Side-chain replacements in a minibinder against UPF0235 protein KDJ68_12425

The target, from a Rhodobiaceae bacterium: MRLRVTPKAARDGVDGPQTLSDGSDVLAVRVRAVADKGAANKAVAQLVAKWLGVAPSTVEVARGTTSRVKILTVAGTPGDLAATLCERSSLPA

The starting 94-residue minibinder: NNNKKKENKKERRNLLRWISILYQSLSPVVEGVKKKTSKISKKSLKAILKALERLRRVLRRLRAEDDDDDEPRIKFQEKQVKSDIKIAKRILAQ

Modelled complex:
Amino acid sequence: MRLRVTPKAARDGVDGPQTLSDGSDVLAVRVRAVADKGAANKAVAQLVAKWLGVAPSTVEVARGTTSRVKILTVAGTPGDLAATLCERSSLPA
Amino acid sequence: NNNKKKENKKERRNLLRWISILYQSLSPVVEGVKKKTSKISKKSLKAILKALERLRRVLRRLRAEDDDDDEPRIKFQEKQVKSDIKIAKRILAQ
Repeated sequence: MRLRVTPKAARDGVDGPQTLSDGSDVLAVRVRAVADKGAANKAVAQLVAKWLGVAPSTVEVARGTTSRVKILTVAGTPGDLAATLCERSSLPA
Repeated sequence: NNNKKKENKKERRNLLRWISILYQSLSPVVEGVKKKTSKISKKSLKAILKALERLRRVLRRLRAEDDDDDEPRIKFQEKQVKSDIKIAKRILAQ
């Protein structure tokens, strides 16, 4: 799952989908953590874990560890994760 | 009513972004099962199929409401989702 991360925000939060200038679609998130790559990556993984209702240890930044555009992986039951993602998206049934 | 049409158009684009993000998460799972580089339970694959079918239903609705600006994107995403649905159904029928 591709994210755009804004560090040093007033609050952690998932802002929703966004289209970047290159046409790619990302989930926009904000974290209070500073731009230091270790702190920001940990904060993003914790935020996404809370948003999905999974343990923080199951969420990793797989790519873009030094970039504001990051790719996260979530370990777990793929079917349960798929159902949760659909619910968080508010897609009509 | 013109303001409602503008809000609906903005909502449609937002739904297309959500479909793209969800598909980014779903498609690699289907591909890994197809290539036998990952194994998941039949229960999980059925849940993924259900999610893909939900994406397809939303895409078909958006296509019916479409104007010229979004139609190529909707057709492309619909083709991708249909392909993965076919793969998942074939594997489940094994």

The site combines target strand residues, chiefly P17 to T19 and D25 to L27, with the helix from P78 to S89 and the tail from L91 to A93. Binder helix 1 lies across both strands and helix, while binder helix 2 follows the target helix to its tail. All structures and outcomes here come from computational prediction, and none has been checked by experiment.

1. Replacing L with Q at position 15 improves predicted binding. In helix 1, the leucine only grazes target L91 and P92, whereas glutamine settles against L91, though binder R61 loses target P92. A longer, polar side chain may suit this edge of the site. The variant becomes the running best.

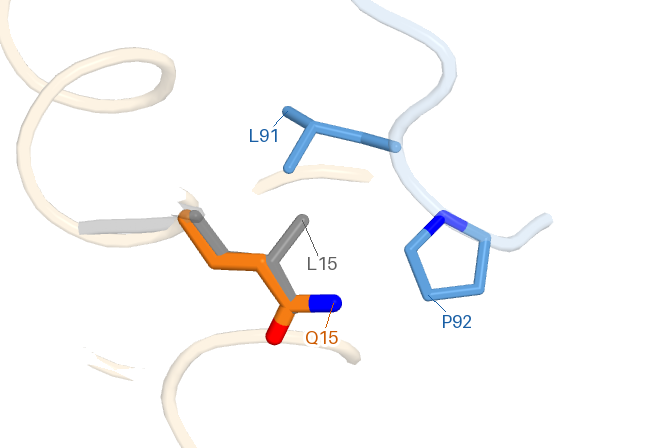
L to Q at position 15, with the old side chain gray, the new one orange, and target L91 and P92 blue. Dashes in these pictures mark polar contacts in a single prediction; the text counts only contacts that most of the models share.

2. Combining W to E at position 18, Q to G at position 24 and A to K at position 47 ranks far worse. The original residues meet the target around L27 and W51, at the D25 backbone and at G79, respectively. The variant cannot be placed reliably, and no single replacement can be blamed from this result.

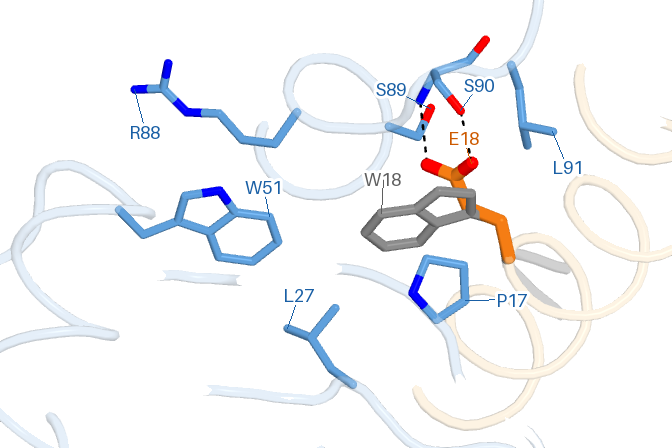
W to E at position 18, near target P17, L27, W51, S89 and L91.

3. On its own, W to E at position 18 greatly reduces predicted binding, again leaving the binder's placement uncertain. The tryptophan lies against target P17, L27, W51, S89 and L91 and hydrogen-bonds to the S89 backbone. A small, charged side chain is probably a poor match for this largely nonpolar surface.

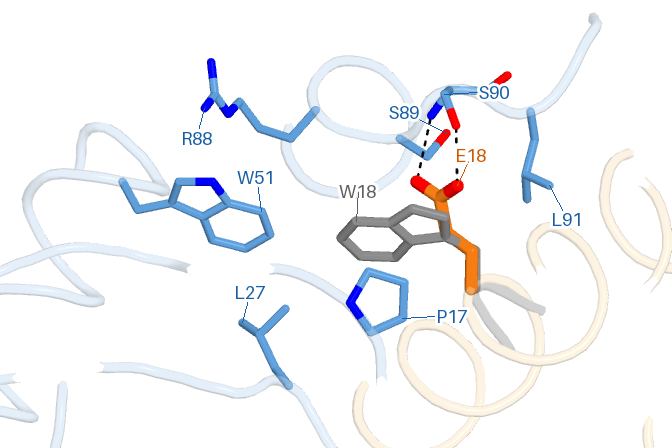
W to E at position 18, with target P17, L27, W51 and R88 to L91.

4. With R to Y at position 54, in helix 2, the design ranks worse. Tyrosine keeps the hydrogen bonds to the backbone of target L91 and P92 and adds packing on both, while P92 trades binder V58 for binder Q15. These contacts do not readily explain the decline.

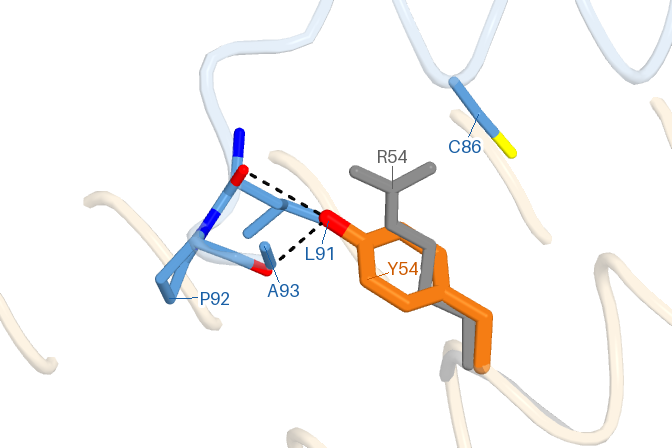
R to Y at position 54, beside target C86, L91, P92 and A93.

5. Changing I to E at position 21 is predicted to be highly damaging. This helix 1 isoleucine covers target P17, D25, V26 and L27, and with glutamate no dependable arrangement emerges. Burying a carboxylate next to target D25 is a likely cause.

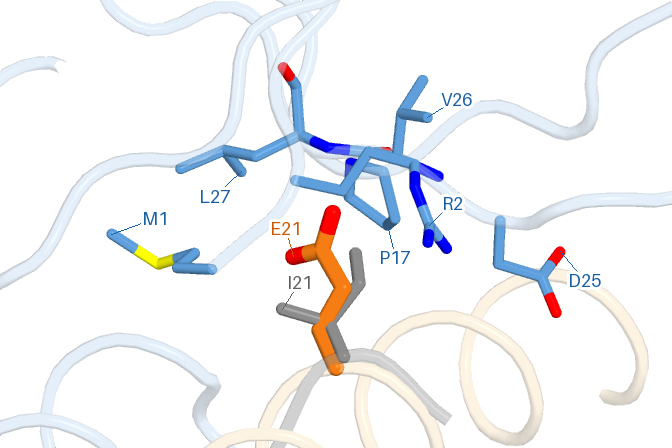
I to E at position 21, overlaid on the earlier design's pose, with target P17, D25, V26 and L27.

6. The variant with W to L at position 18 is far inferior by the score and has no trustworthy binding mode. Hydrophobicity alone appears insufficient here: leucine presumably cannot span from target P17 to L91 as the indole does, and its side chain cannot donate a hydrogen bond.

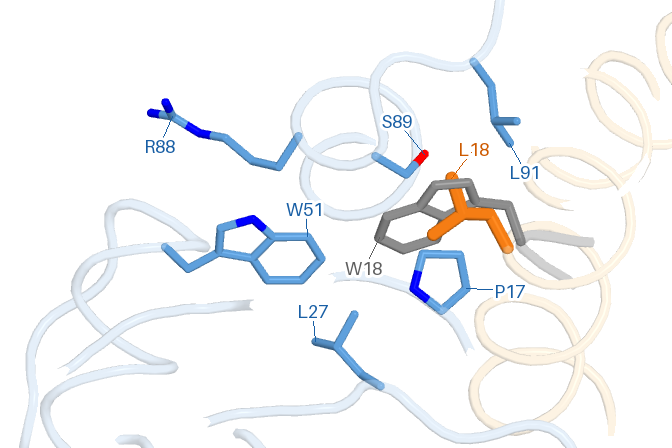
W to L at position 18, among target P17, L27, W51, S89 and L91.

7. Replacing A with V at position 51 is predicted to be advantageous. From helix 2, alanine scarcely reaches target A82 and C86, while valine rests on both, probably filling a small gap between the helices. Binder R61 also gains a hydrogen bond to the target A93 backbone, and binder V29 loses target P78. Valine joins the running best.

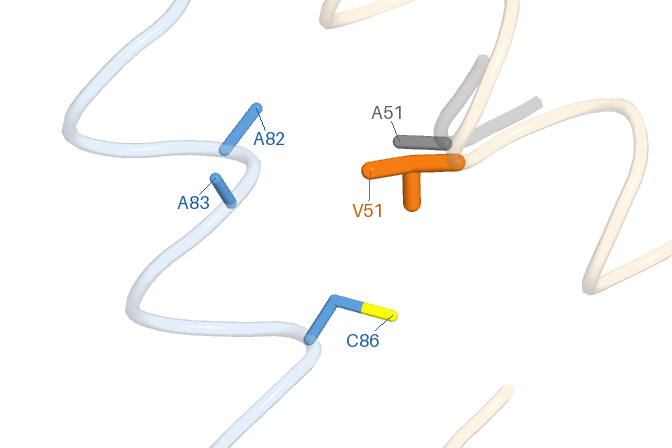
A to V at position 51, facing target A82, A83 and C86.

8. Predicted binding falls sharply with V to M at position 58. Methionine adds target L91 to valine's contact with P92, but binder R54 and R61 both lose their hold on target A93. The longer side chain may push the target's tail away from helix 2.

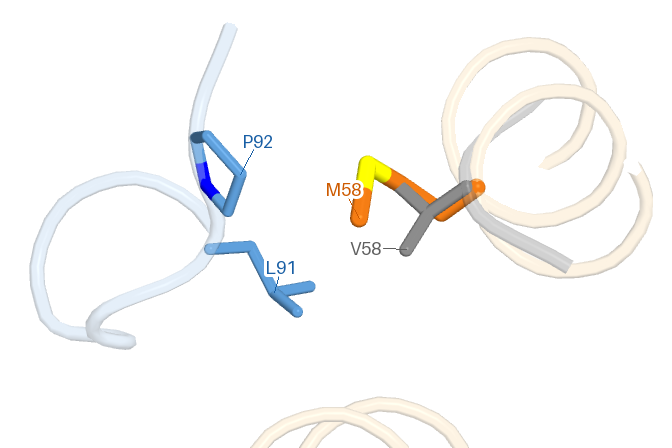
V to M at position 58, next to target L91 and P92.

9. Together, I to V at position 21, L to I at position 26 and A to K at position 47 rank better. Valine keeps target D25 and V26 but releases P17, and isoleucine stays on target A82. Lysine retains target G79 and adds a salt bridge to D80. Elsewhere, binder V29 and I48 pick up target P78 and G79, respectively, and binder R61 loses its hydrogen bond. The salt bridge may help, but its effect is not isolated. All three replacements enter the running best.

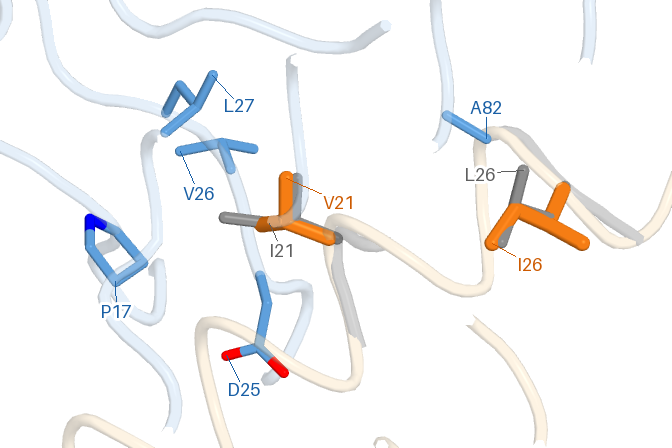
I to V at position 21 and L to I at position 26, with target P17, D25, V26, L27 and A82.

10. Changing I to T at position 40 is predicted to be tolerated. This loop isoleucine leans on target P78, which threonine merely brushes, so the contact seems to contribute little. The running best keeps isoleucine.

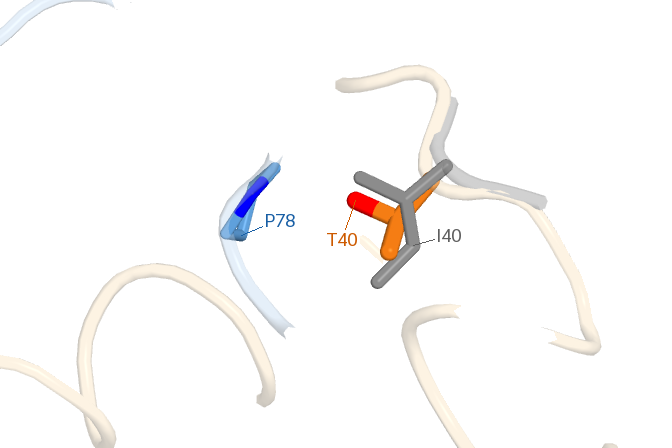
I to T at position 40, beside target P78.

11. With R to K at position 60, predicted binding is essentially unchanged. Neither side chain makes a lasting contact with the target from this part of helix 2, and arginine stays.

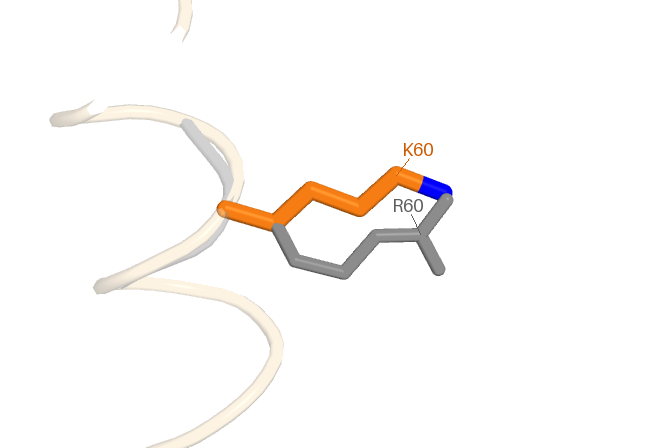
R to K at position 60, with no target residue near enough to show.

12. A variant carrying Q to R at position 15, D to P at position 68 and F to R at position 76 ranks about level. Arginine 15 meets target L91 and P92, as glutamine now does, and binder R61 regains its bond to target A93. Positions 68, in a loop, and 76, in helix 3, have no stable target contact before or after. None is adopted.

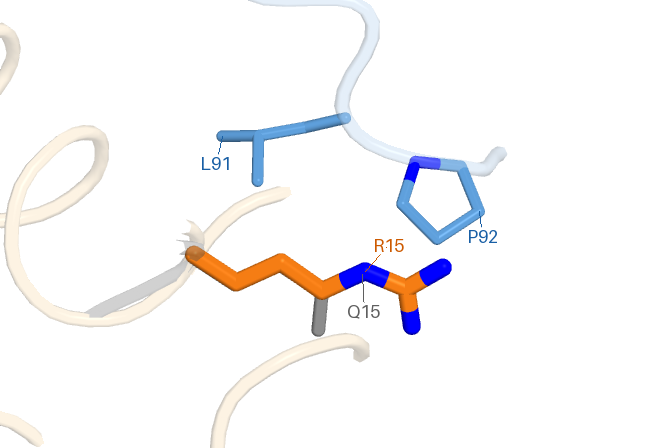
Q to R at position 15, near target L91 and P92.

13. Taken alone, Q to R at position 15 also leaves predicted binding about the same. Both residues lie against target L91 and P92, perhaps through their methylene groups, which would make the charge at the tip unimportant. Glutamine remains.

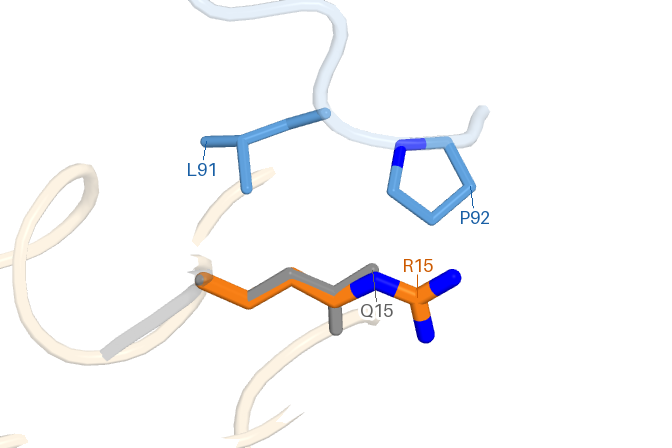
Q to R at position 15, alongside target L91 and P92.

14. Replacing V with F at position 51 ranks far worse. The ring still touches target A82 and C86, and binder L22 gains target L91, but binder Q24 loses its bond to target D25 and binder I48 leaves target G79. A gap that accommodates valine is probably too tight for phenylalanine, shifting both binder helices.

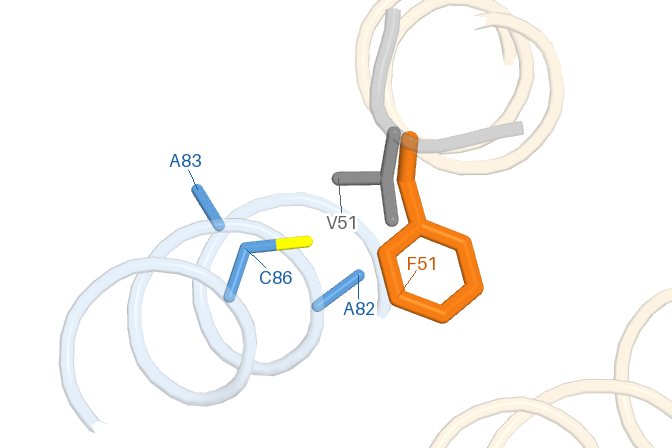
V to F at position 51, opposite target A82, A83 and C86.

15. The replacement R to Q at position 17 is roughly equivalent by the score and is not kept. Glutamine preserves packing on target P17 and the hydrogen bond to target T19. Arginine's further reach to target Q18 and D25 therefore looks dispensable.

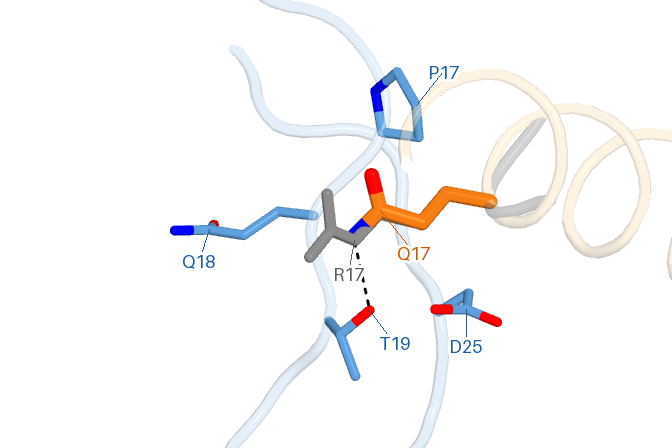
R to Q at position 17, with target P17, Q18, T19 and D25.

16. Combining N to Q at position 14, R to M at position 17 and W to Y at position 18 strongly reduces predicted binding. Glutamine closes on target P17, while methionine keeps arginine's packing but loses the hydrogen bond to target T19. Tyrosine holds target P17 and S89 but misses L27, W51 and L91. The earlier results at position 18 make tyrosine the main suspect, although it is not tested alone.

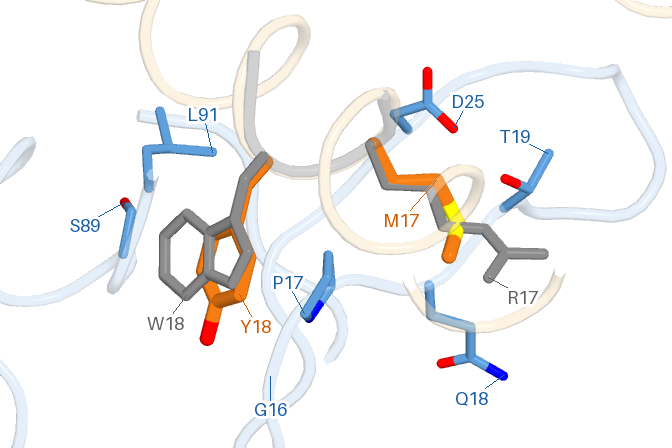
W to Y at position 18 and R to M at position 17, with target P17, Q18, T19, D25, S89 and L91.

17. With I to Y at position 26, the design is inferior by the score. Tyrosine remains on target A82 and adds a hydrogen bond to its backbone, and binder R61 bonds to target A93. These gains do not account for the result, though the ring may be too bulky here.

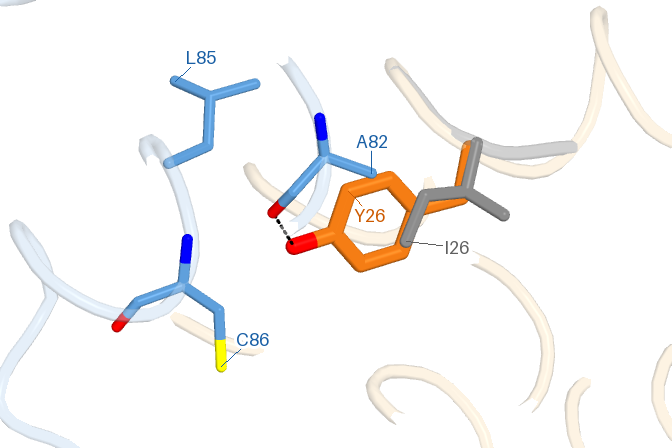
I to Y at position 26, near target A82, L85 and C86.

18. Changing Q to N at position 24 is predicted to be neutral. The shorter amide loses the hydrogen bond to the target D25 backbone, while binder R61 comes to rest on target P92. That bond appears to matter little, and the running best stands.

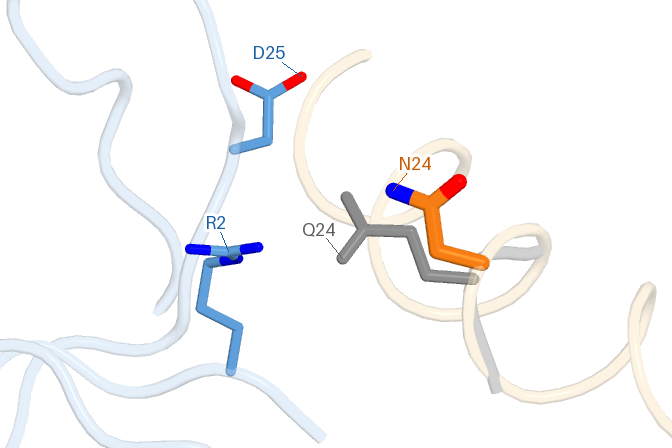
Q to N at position 24, with target R2 and D25.

The best design overall is variant 9, which carries Q15, V21, I26, K47 and V51. It ranks far better than the start, and its interface is predicted with confidence.

Its sequence: NNNKKKENKKERRNQLRWISVLYQSISPVVEGVKKKTSKISKKSLKKILKVLERLRRVLRRLRAEDDDDDEPRIKFQEKQVKSDIKIAKRILAQ

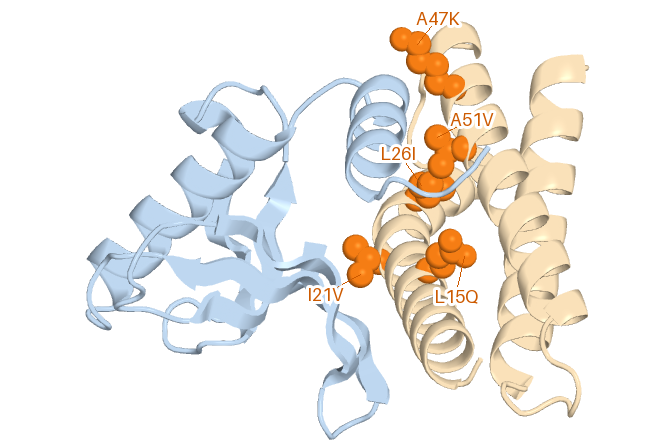
The final complex, with the target pale blue, the binder pale orange and side chains that differ from the start as orange spheres.

The predictions favor a largely nonpolar interface built on binder W18, whose indole spans target P17, L27, W51, S89 and L91. Around it they favor branched aliphatic residues: valine or isoleucine at binder position 21 over target D25 and V26, isoleucine or leucine at 26 against target A82, and valine at 51 against target A82 and C86. Along the target's tail, they prefer glutamine or arginine at binder position 15, arginine at 54 and valine at 58. Binder K47, paired with target D80, is supported only as part of a combination.

Binder positions 17, 24, 40 and 60 tolerate the single replacements tried. The predictions argue against giving up the tryptophan at 18, placing an acid at 18 or 21, introducing aromatic rings at 26, 51 or 54, and lengthening 58 to methionine.